The target is an HMA domain-containing protein from Pseudomonadota, possibly a single domain of it: MIFFIIGALPNAIAWAQESTTTVIQVDGLSCPFCTYGLEKQLKKVVGVGSVSIDMKEGKATITMQQSVDDSVLRQAVEKAGFTARNISHR

The starting nanobody, numbered sequentially rather than by an antibody scheme: DVQLQESGGGSVQAGGSLTLSCTASGLSEGIPLMGWYRQAPGKERELIATIDSDGDADYKDSVQGRFIITRDNTGDNTKSTVTLQMNRLKPEDTAVYYCNTVDALTYTETWGQGTRVTVSS

This is the structural model for those sequences.
């Protein structure tokens, strides 16, 4: 008699994995000070976890702890002095 | 083009205070971020304080609690003044201090000419 309750809910629990990477394509990221300003404004948005900015590709990659409206992300980019061209969620 | 003019540098004894000023002019829109850097003799330039369009300041650990950056946008949107109040100065604060910003329309970084601060023991 074996019950493996392997509860294998495997947890494929995608909880941790469903969060969630958002990539913002950003015009104007031409200097380290620029990237600092963008990172600062994005980190103020409730729900944003980490921020990584690639100046060469002109993009900000953020992890999201909760869903955030694209308009809020776009506003944060605009407050930093830049323009968000595209916001992609993955 | 944005032009930056710095003032307020000079010499002071350790424990003293100085206030640096940076006036940005030629703006076409508000300034999203202004910063203060410093470069001590023989060292790389380092970012020590910033203030953003919301008025939120950040500081490098070495100046946190002693330096205060504030922003005054009382003129029209073509000028903005940022100050750096430096208190409890130490000899290791001796450096050339530079303000900088980025013009939001051109995405061009602009630097002030630099103002020298000397703190003697």
């Amino acid at each position: 008699m074996i019950f493996f309750i392997i509860g294998a809910l495997p947890n494929a629990i995608a909880w941790a994995q469903e969060s969630t990477t958002t990539v913002i394509q950003v015009d104007g990221l031409s200097c380290p000070f620029c990237t600092y300003g963008l990172e600062k404004q994005l980190k103020k948005v409730v729900g944003v976890g980490s921020v990584s900015i690639d100046m060469k590709e002109g993009k900000a990659t953020i992890t999201m702890q909760q869903s955030v409206d694209d308009s809020v992300l776009r506003q944060a980019v605009e407050k930093a002095g830049f323009t968000a061209r595209n916001i992609s969620h993955r | 083009d944005v032009q930056l003019q710095e003032s307020g540098g000079g010499s002071v004894q350790a424990g003293g205070s100085l206030t640096l000023s940076c006036t940005a002019s030629g703006l076409s829109e508000g300034i999203p971020l202004m910063g203060w850097y410093r470069q001590a003799p023989g060292k790389e330039r380092e970012l020590i304080a910033t203030i953003d369009s919301d008025g939120d300041a950040d500081y490098k650990d070495s100046v946190q609690g002693r330096f205060i950056i504030t922003r005054d946008n009382t003129g029209d949107n073509t000028k903005s003044t940022v100050t750096l109040q430096m208190n409890r100065l130490k000899p290791e604060d001796t450096a050339v201090y530079y303000c900088n910003t980025v013009d939001a329309l051109t995405y061009t970084e602009t630097w002030g000419q630099g103002t020298r601060v000397t703190v003697s023991s």

All structures and outcomes described here were computed, and none was measured in an experiment.

The first variant, Tyr107Ser in CDR3, had lower predicted affinity than the starting design. The tyrosine had packed against the target's Asp27, Gly28 and Phe82, with a hydrogen bond to Thr83 and a backbone hydrogen bond to Ser30. Serine kept Phe82 and bonded to the backbone of Gly81, while binder Thr50 gained contact with target Phe33. In this setting, the gains apparently did not repay the loss of the ring.

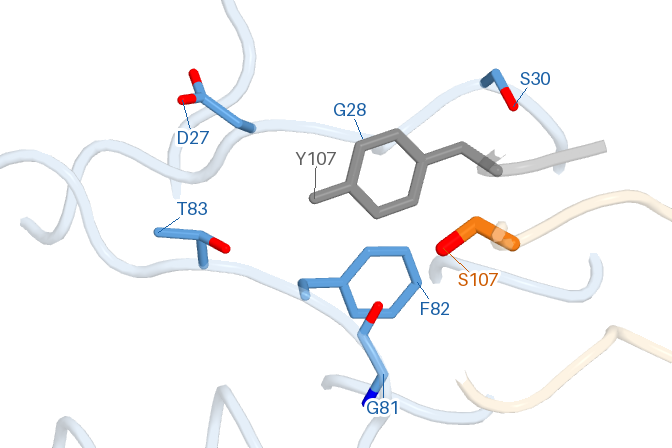
Tyr107Ser is shown with the old side chain in gray, the new one in orange, and target Asp27, Gly28, Ser30, Gly81, Phe82 and Thr83 in blue. Dashes in these pictures mark polar contacts in a single prediction; the description keeps to bonds found in a majority of the models.

With Asp54Ala in CDR2, predicted affinity fell sharply. The aspartate had formed salt bridges with the target's Lys44 and Lys79, which alanine cannot do. The variant could not be placed reliably on the target, so the loss of charge pairing is only a likely explanation.

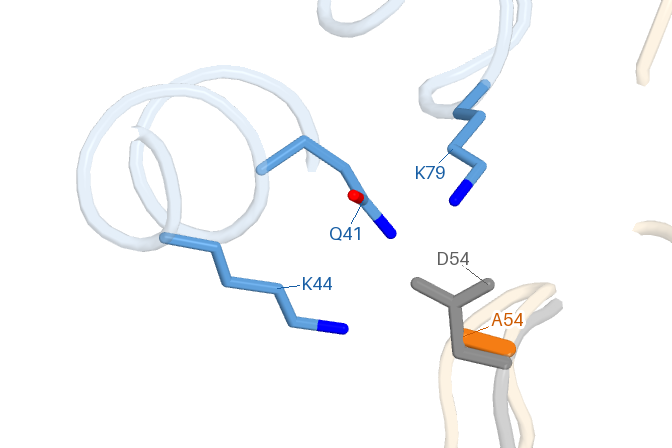
Asp54Ala is laid onto the earlier pose beside target Gln41, Lys44 and Lys79.

Leu33Ile in CDR1 was expected to hurt badly. The leucine had rested against the aromatic rings of target Phe33 and Tyr36, and no dependable pose emerged with isoleucine. Isoleucine is just as large and also hydrophobic, but it branches closer to the backbone, which the starting loop may have accommodated poorly.

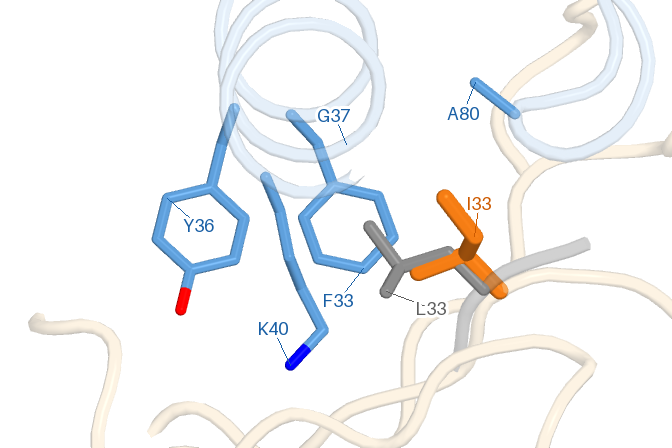
Leu33Ile is overlaid on the earlier pose near target Phe33, Tyr36 and Ala80.

Asn100Met and Thr101Ser, made together in CDR3, greatly decreased predicted affinity. Asn100 had packed against target Phe33, while Thr101 only grazed it. The longer methionine may have crowded that ring, but the binding geometry was uncertain and neither mutation was tested alone.

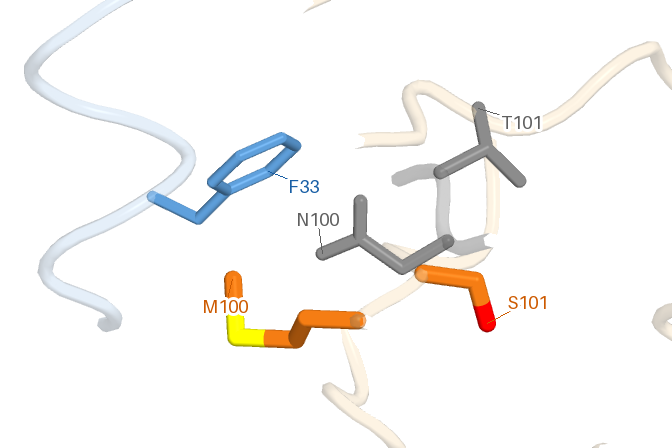
Asn100Met and Thr101Ser appear with target Phe33.

Predicted affinity rose with Met34Phe in CDR1, and this variant became the running best. Both the old and new side chains made only glancing contact with target Phe33, so the contacts do not explain the gain. The stiffer aromatic residue might improve packing within the nanobody and steady the neighboring loop residues.

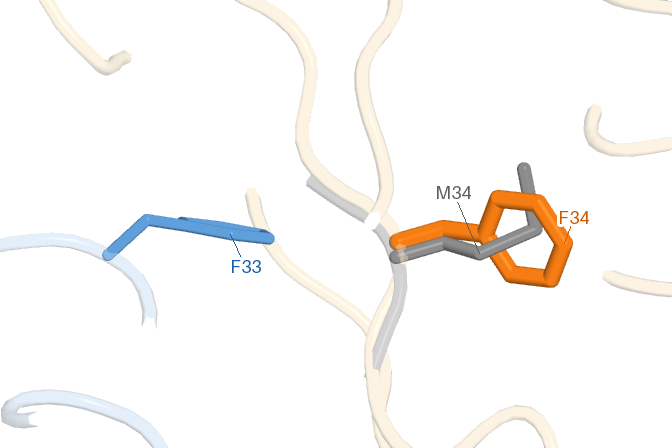
Met34Phe is shown near target Phe33.

Adding Glu109Leu in CDR3 to that design left predicted affinity far lower. Glutamate had lain against target Cys31, and leucine kept that contact while also reaching Phe33. The extra hydrophobic contact therefore did not mean a better design. The carboxylate may matter for solvation or overall charge, though the contacts give no clear reason.

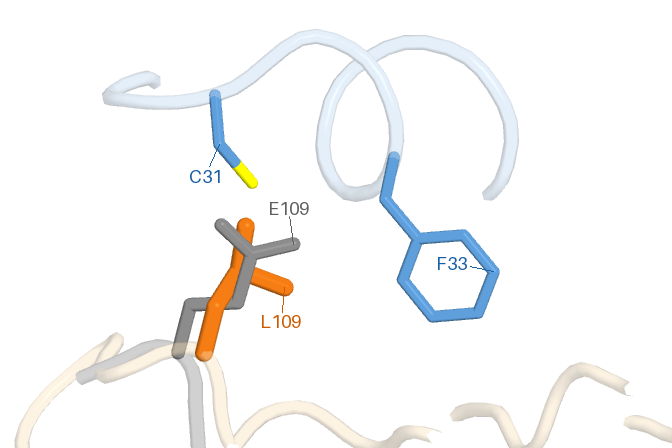
Glu109Leu is drawn with target Cys31 and Phe33.

Thr50Tyr in CDR2 brought a steep fall in predicted affinity. Threonine had both packed against target Tyr36 and hydrogen-bonded to it. Tyrosine also carries a hydroxyl, but at the end of a bulky ring that probably could not fit the same space. The variant had no well-defined pose.

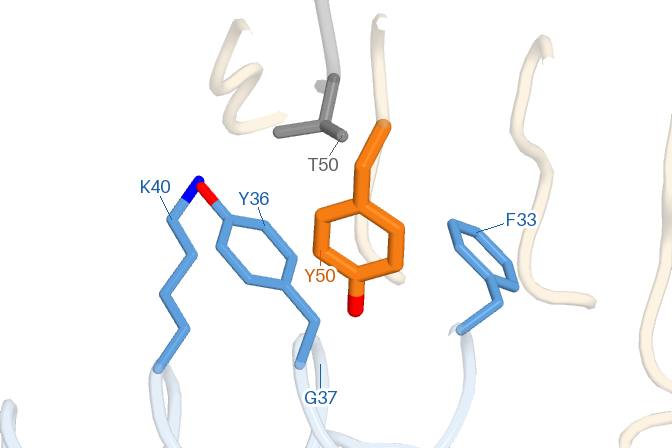
Thr50Tyr appears among target Phe33, Tyr36, Gly37 and Lys40.

Predicted affinity was much lower with Asp58Phe, also in CDR2. The aspartate had made a hydrogen bond to target Tyr36 and a salt bridge to Lys40. Phenylalanine can supply neither, which plausibly explains why no convincing complex was predicted.

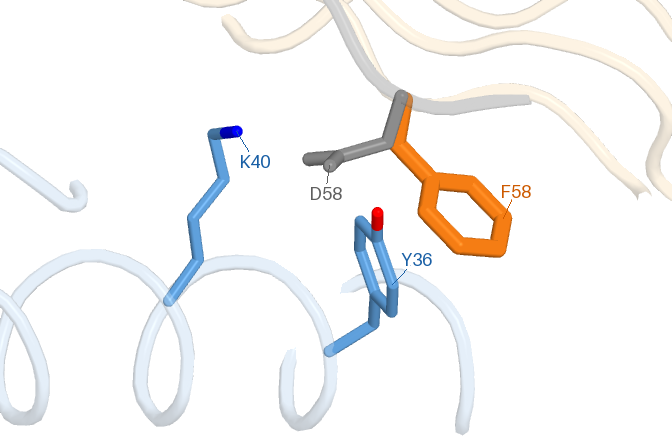
Asp58Phe is laid onto the earlier pose next to target Tyr36 and Lys40.

Leu33Ser sharply decreased predicted affinity. A small polar side chain would leave uncovered much of the surface of target Phe33 and Tyr36 that leucine had occupied. This remains an inference, because the serine's placement was unresolved.

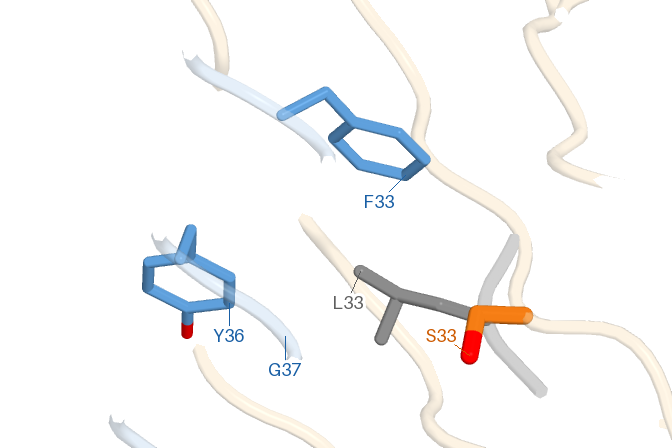
Leu33Ser is superimposed on the earlier pose with target Phe33, Tyr36 and Gly37.

Ile31Phe in CDR1 and Val102Ile in CDR3 together increased predicted affinity, and both joined Phe34 in the running best. Position 31 had no consistent target contact before or after. Val102 had packed against target Phe33 and Cys34, and isoleucine, larger by one carbon, kept these and extended to Phe82. Better filling of this hydrophobic patch is a reasonable explanation, but an indirect contribution from Phe31 cannot be separated from it.

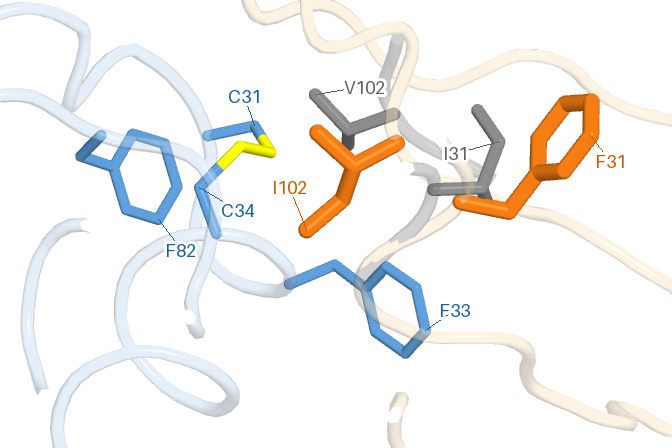
Val102Ile and Ile31Phe are shown with target Cys31, Phe33, Cys34 and Phe82.

Thr50Tyr was tried on the updated running best, and predicted affinity again fell steeply. Threonine's packing and hydrogen bond with target Tyr36 gave way to an uncertain pose. The mutations elsewhere had apparently made no room for a large ring here.

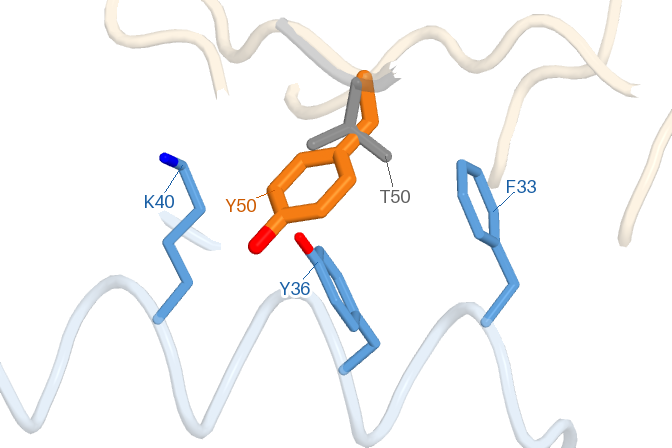
Thr50Tyr is overlaid on the earlier pose beside target Phe33, Tyr36 and Lys40.

The pairing of Ser53Tyr in CDR2 with Ala104Leu in CDR3 was expected to hurt severely. In the running best, Ser53 only brushed target Gln41 and Lys79, and Ala104 only brushed Gly81. Enlarging both produced no reliable complex. Either site may have had less free space than its light contacts suggested.

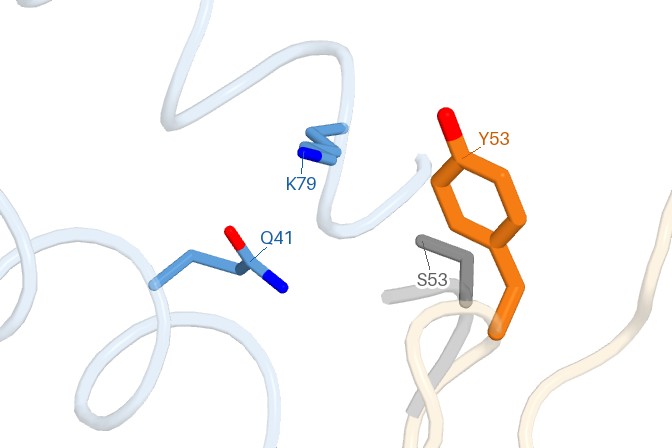
Ser53Tyr is drawn near target Gln41 and Lys79.

Leu33Asp with Asp54Gln gave far lower predicted affinity. The first put a charge where leucine had met target Phe33 and Tyr36, and the second removed the charge that had paired with Lys44 and Lys79. Either could have been damaging, and there was no trustworthy pose to distinguish their effects.

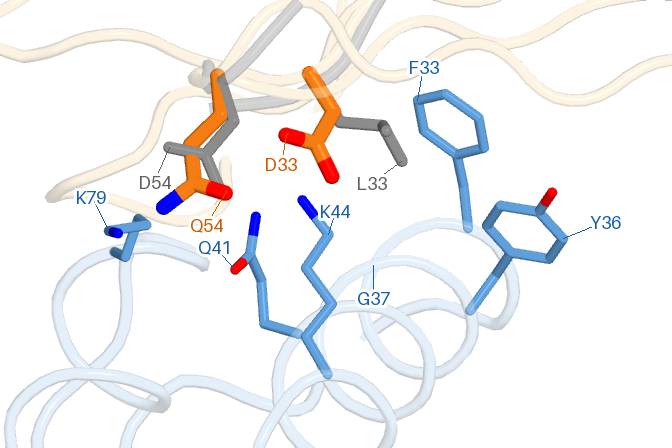
Leu33Asp and Asp54Gln are laid onto the earlier pose with target Phe33, Tyr36, Lys44 and Lys79.

When Leu33Ile was made in the running best, predicted affinity stayed about the same, and leucine was retained. Isoleucine packed against target Phe33 and Tyr36 as leucine had, and the binder's framework residue Leu47 gained contact with Phe33. The same mutation had been very costly in the starting design. Phe31, Phe34 and Ile102, acquired since then, seem as a group to have made the site more tolerant of branching.

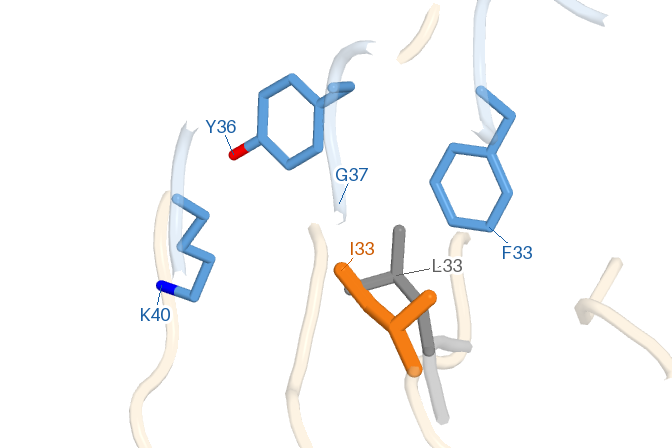
Leu33Ile appears with target Phe33, Tyr36, Gly37 and Lys40.

A large decrease in predicted affinity followed Pro32Ser in CDR1 combined with Asp58Lys. Proline had sat against target Ala80 and Gly81, and Asp58 had paired with Lys40. Serine may have loosened the loop, while lysine would face a like charge on the target. The variant found no settled pose, and the cost cannot be assigned to either mutation alone.

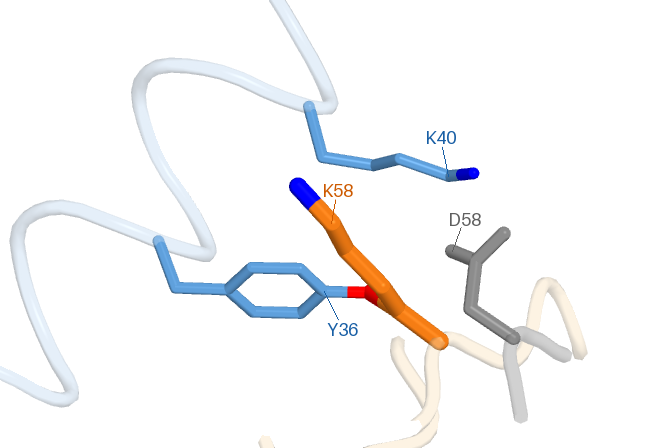
Asp58Lys is shown beside target Tyr36 and Lys40.

Tyr107Ser, now made alongside Phe31, Phe34 and Ile102, gave higher predicted affinity and was carried into the running best. The tyrosine had contacted target Gly28 and Phe82 and made a backbone hydrogen bond to Ser30. Serine kept Phe82 and bonded to the backbone of Gly81. Elsewhere, binder Asp58 regained its hydrogen bond to target Tyr36, and binder Glu109 lost a contact with target Phe33.

Serine's own contacts matched those in the first variant, so they do not explain the reversal. The tyrosine may have become cheaper to lose, since it no longer engaged target Asp27 or Thr83, and binder Ile102 now also covered target Phe82.

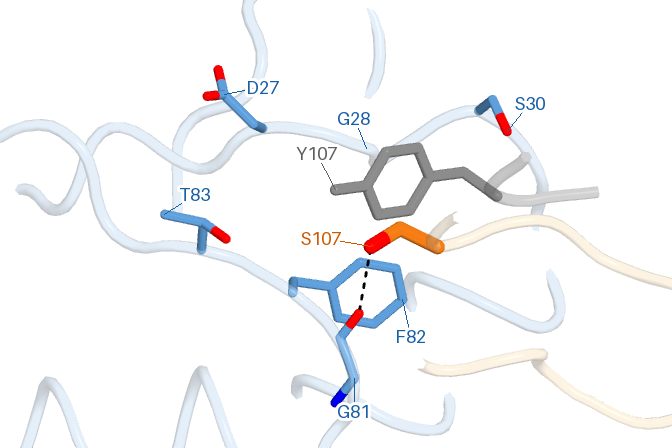
Tyr107Ser is drawn with target Asp27, Gly28, Ser30, Gly81, Phe82 and Thr83.

Ile102Thr and Glu109Asp, both in CDR3, made predicted affinity much lower. Isoleucine had been packing against target Phe33 and Phe82, whereas the smaller, more polar threonine touched Phe33 and Cys34. Aspartate at 109 kept target Cys31 and added Phe33. Farther away, target Tyr36 lost both its packing with binder Leu33 and its hydrogen bond to Thr50. The paired mutations thus appear to have disturbed the interface well beyond their own loop.

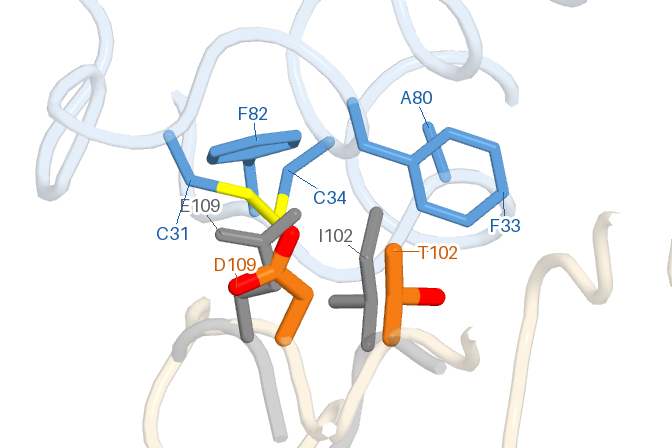
Ile102Thr and Glu109Asp appear among target Cys31, Phe33, Cys34, Ala80 and Phe82.

Predicted affinity fell heavily when Leu33Ile was combined with Asp58Glu. Leu33 had contacted target Phe33 and Tyr36, and Asp58 had bonded to Tyr36 and Lys40, but the new arrangement could not be modelled with confidence. Glutamate keeps the charge, yet its extra length may have misplaced the carboxylate. Because the effect of Leu33Ile had varied with the surrounding sequence, glutamate cannot take the blame alone.

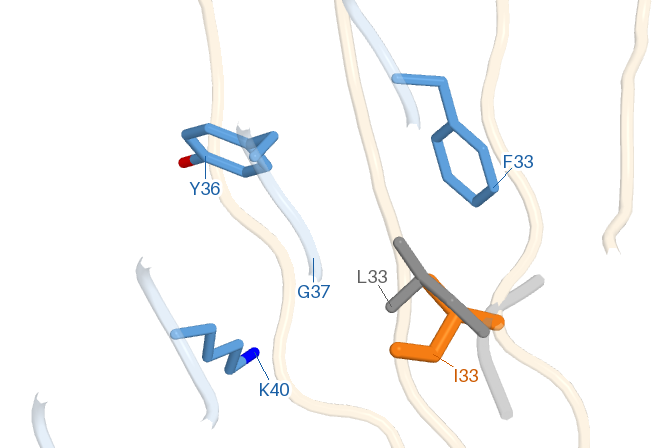
Leu33Ile is shown near target Phe33, Tyr36, Gly37 and Lys40.

The best design overall carried Ile31Phe, Met34Phe, Val102Ile and Tyr107Ser. Its predicted affinity was far higher than that of the start, and its interface was modelled with confidence.

Its sequence was: DVQLQESGGGSVQAGGSLTLSCTASGLSEGFPLFGWYRQAPGKERELIATIDSDGDADYKDSVQGRFIITRDNTGDNTKSTVTLQMNRLKPEDTAVYYCNTIDALTSTETWGQGTRVTVSS

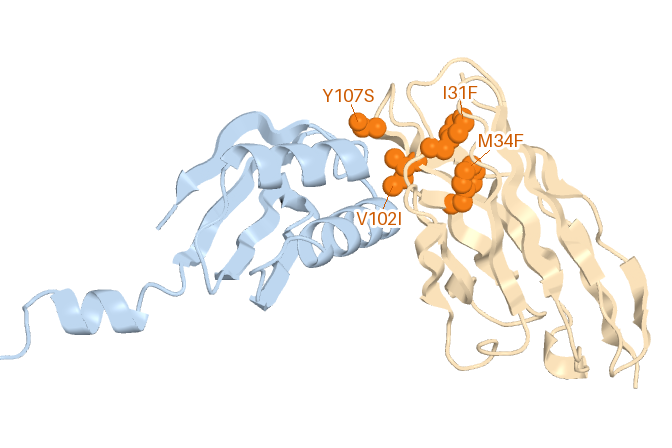
The final complex is shown with the target in pale blue, the binder in pale orange, and the side chains that differ from the start as orange spheres.

The predictions favored a binder that fitted closely around the target's aromatic residues and met its lysines with acids. Binder Leu33, Tyr37, Asn100 and Ile102 surrounded target Phe33, with Ile102 also reaching Phe82. Binder Leu33, Leu47 and Thr50 covered target Tyr36. The preferred side chains were medium-sized and aliphatic at 33 and 102, and compact with a hydroxyl at 50. In CDR2, Asp52, Asp54, Asp56 and Asp58 formed salt bridges across target Lys40, Lys44 and Lys79, and every variant that replaced Asp54 or Asp58 had far lower predicted affinity.

Around these contacts, the predictions favored keeping binder Pro32 against target Ala80 and Gly81, and binder Glu109 against target Cys31. Phenylalanine was preferred at binder position 34 and accompanied the gain from the paired change at 31 and 102. Serine at 107, bonded to the backbone of target Gly81, was preferred only once those mutations were present, so a rejected mutation can merit another test after the design changes. The predictions argued against polar residues at binder position 33, a bulky ring at 50, leucine at 109 and loss of CDR2's negative charge. On the weaker evidence of paired mutations, they also discouraged larger side chains at 53, 100 and 104, a polar one at 102, and a change in the length of the acid at 58 or 109.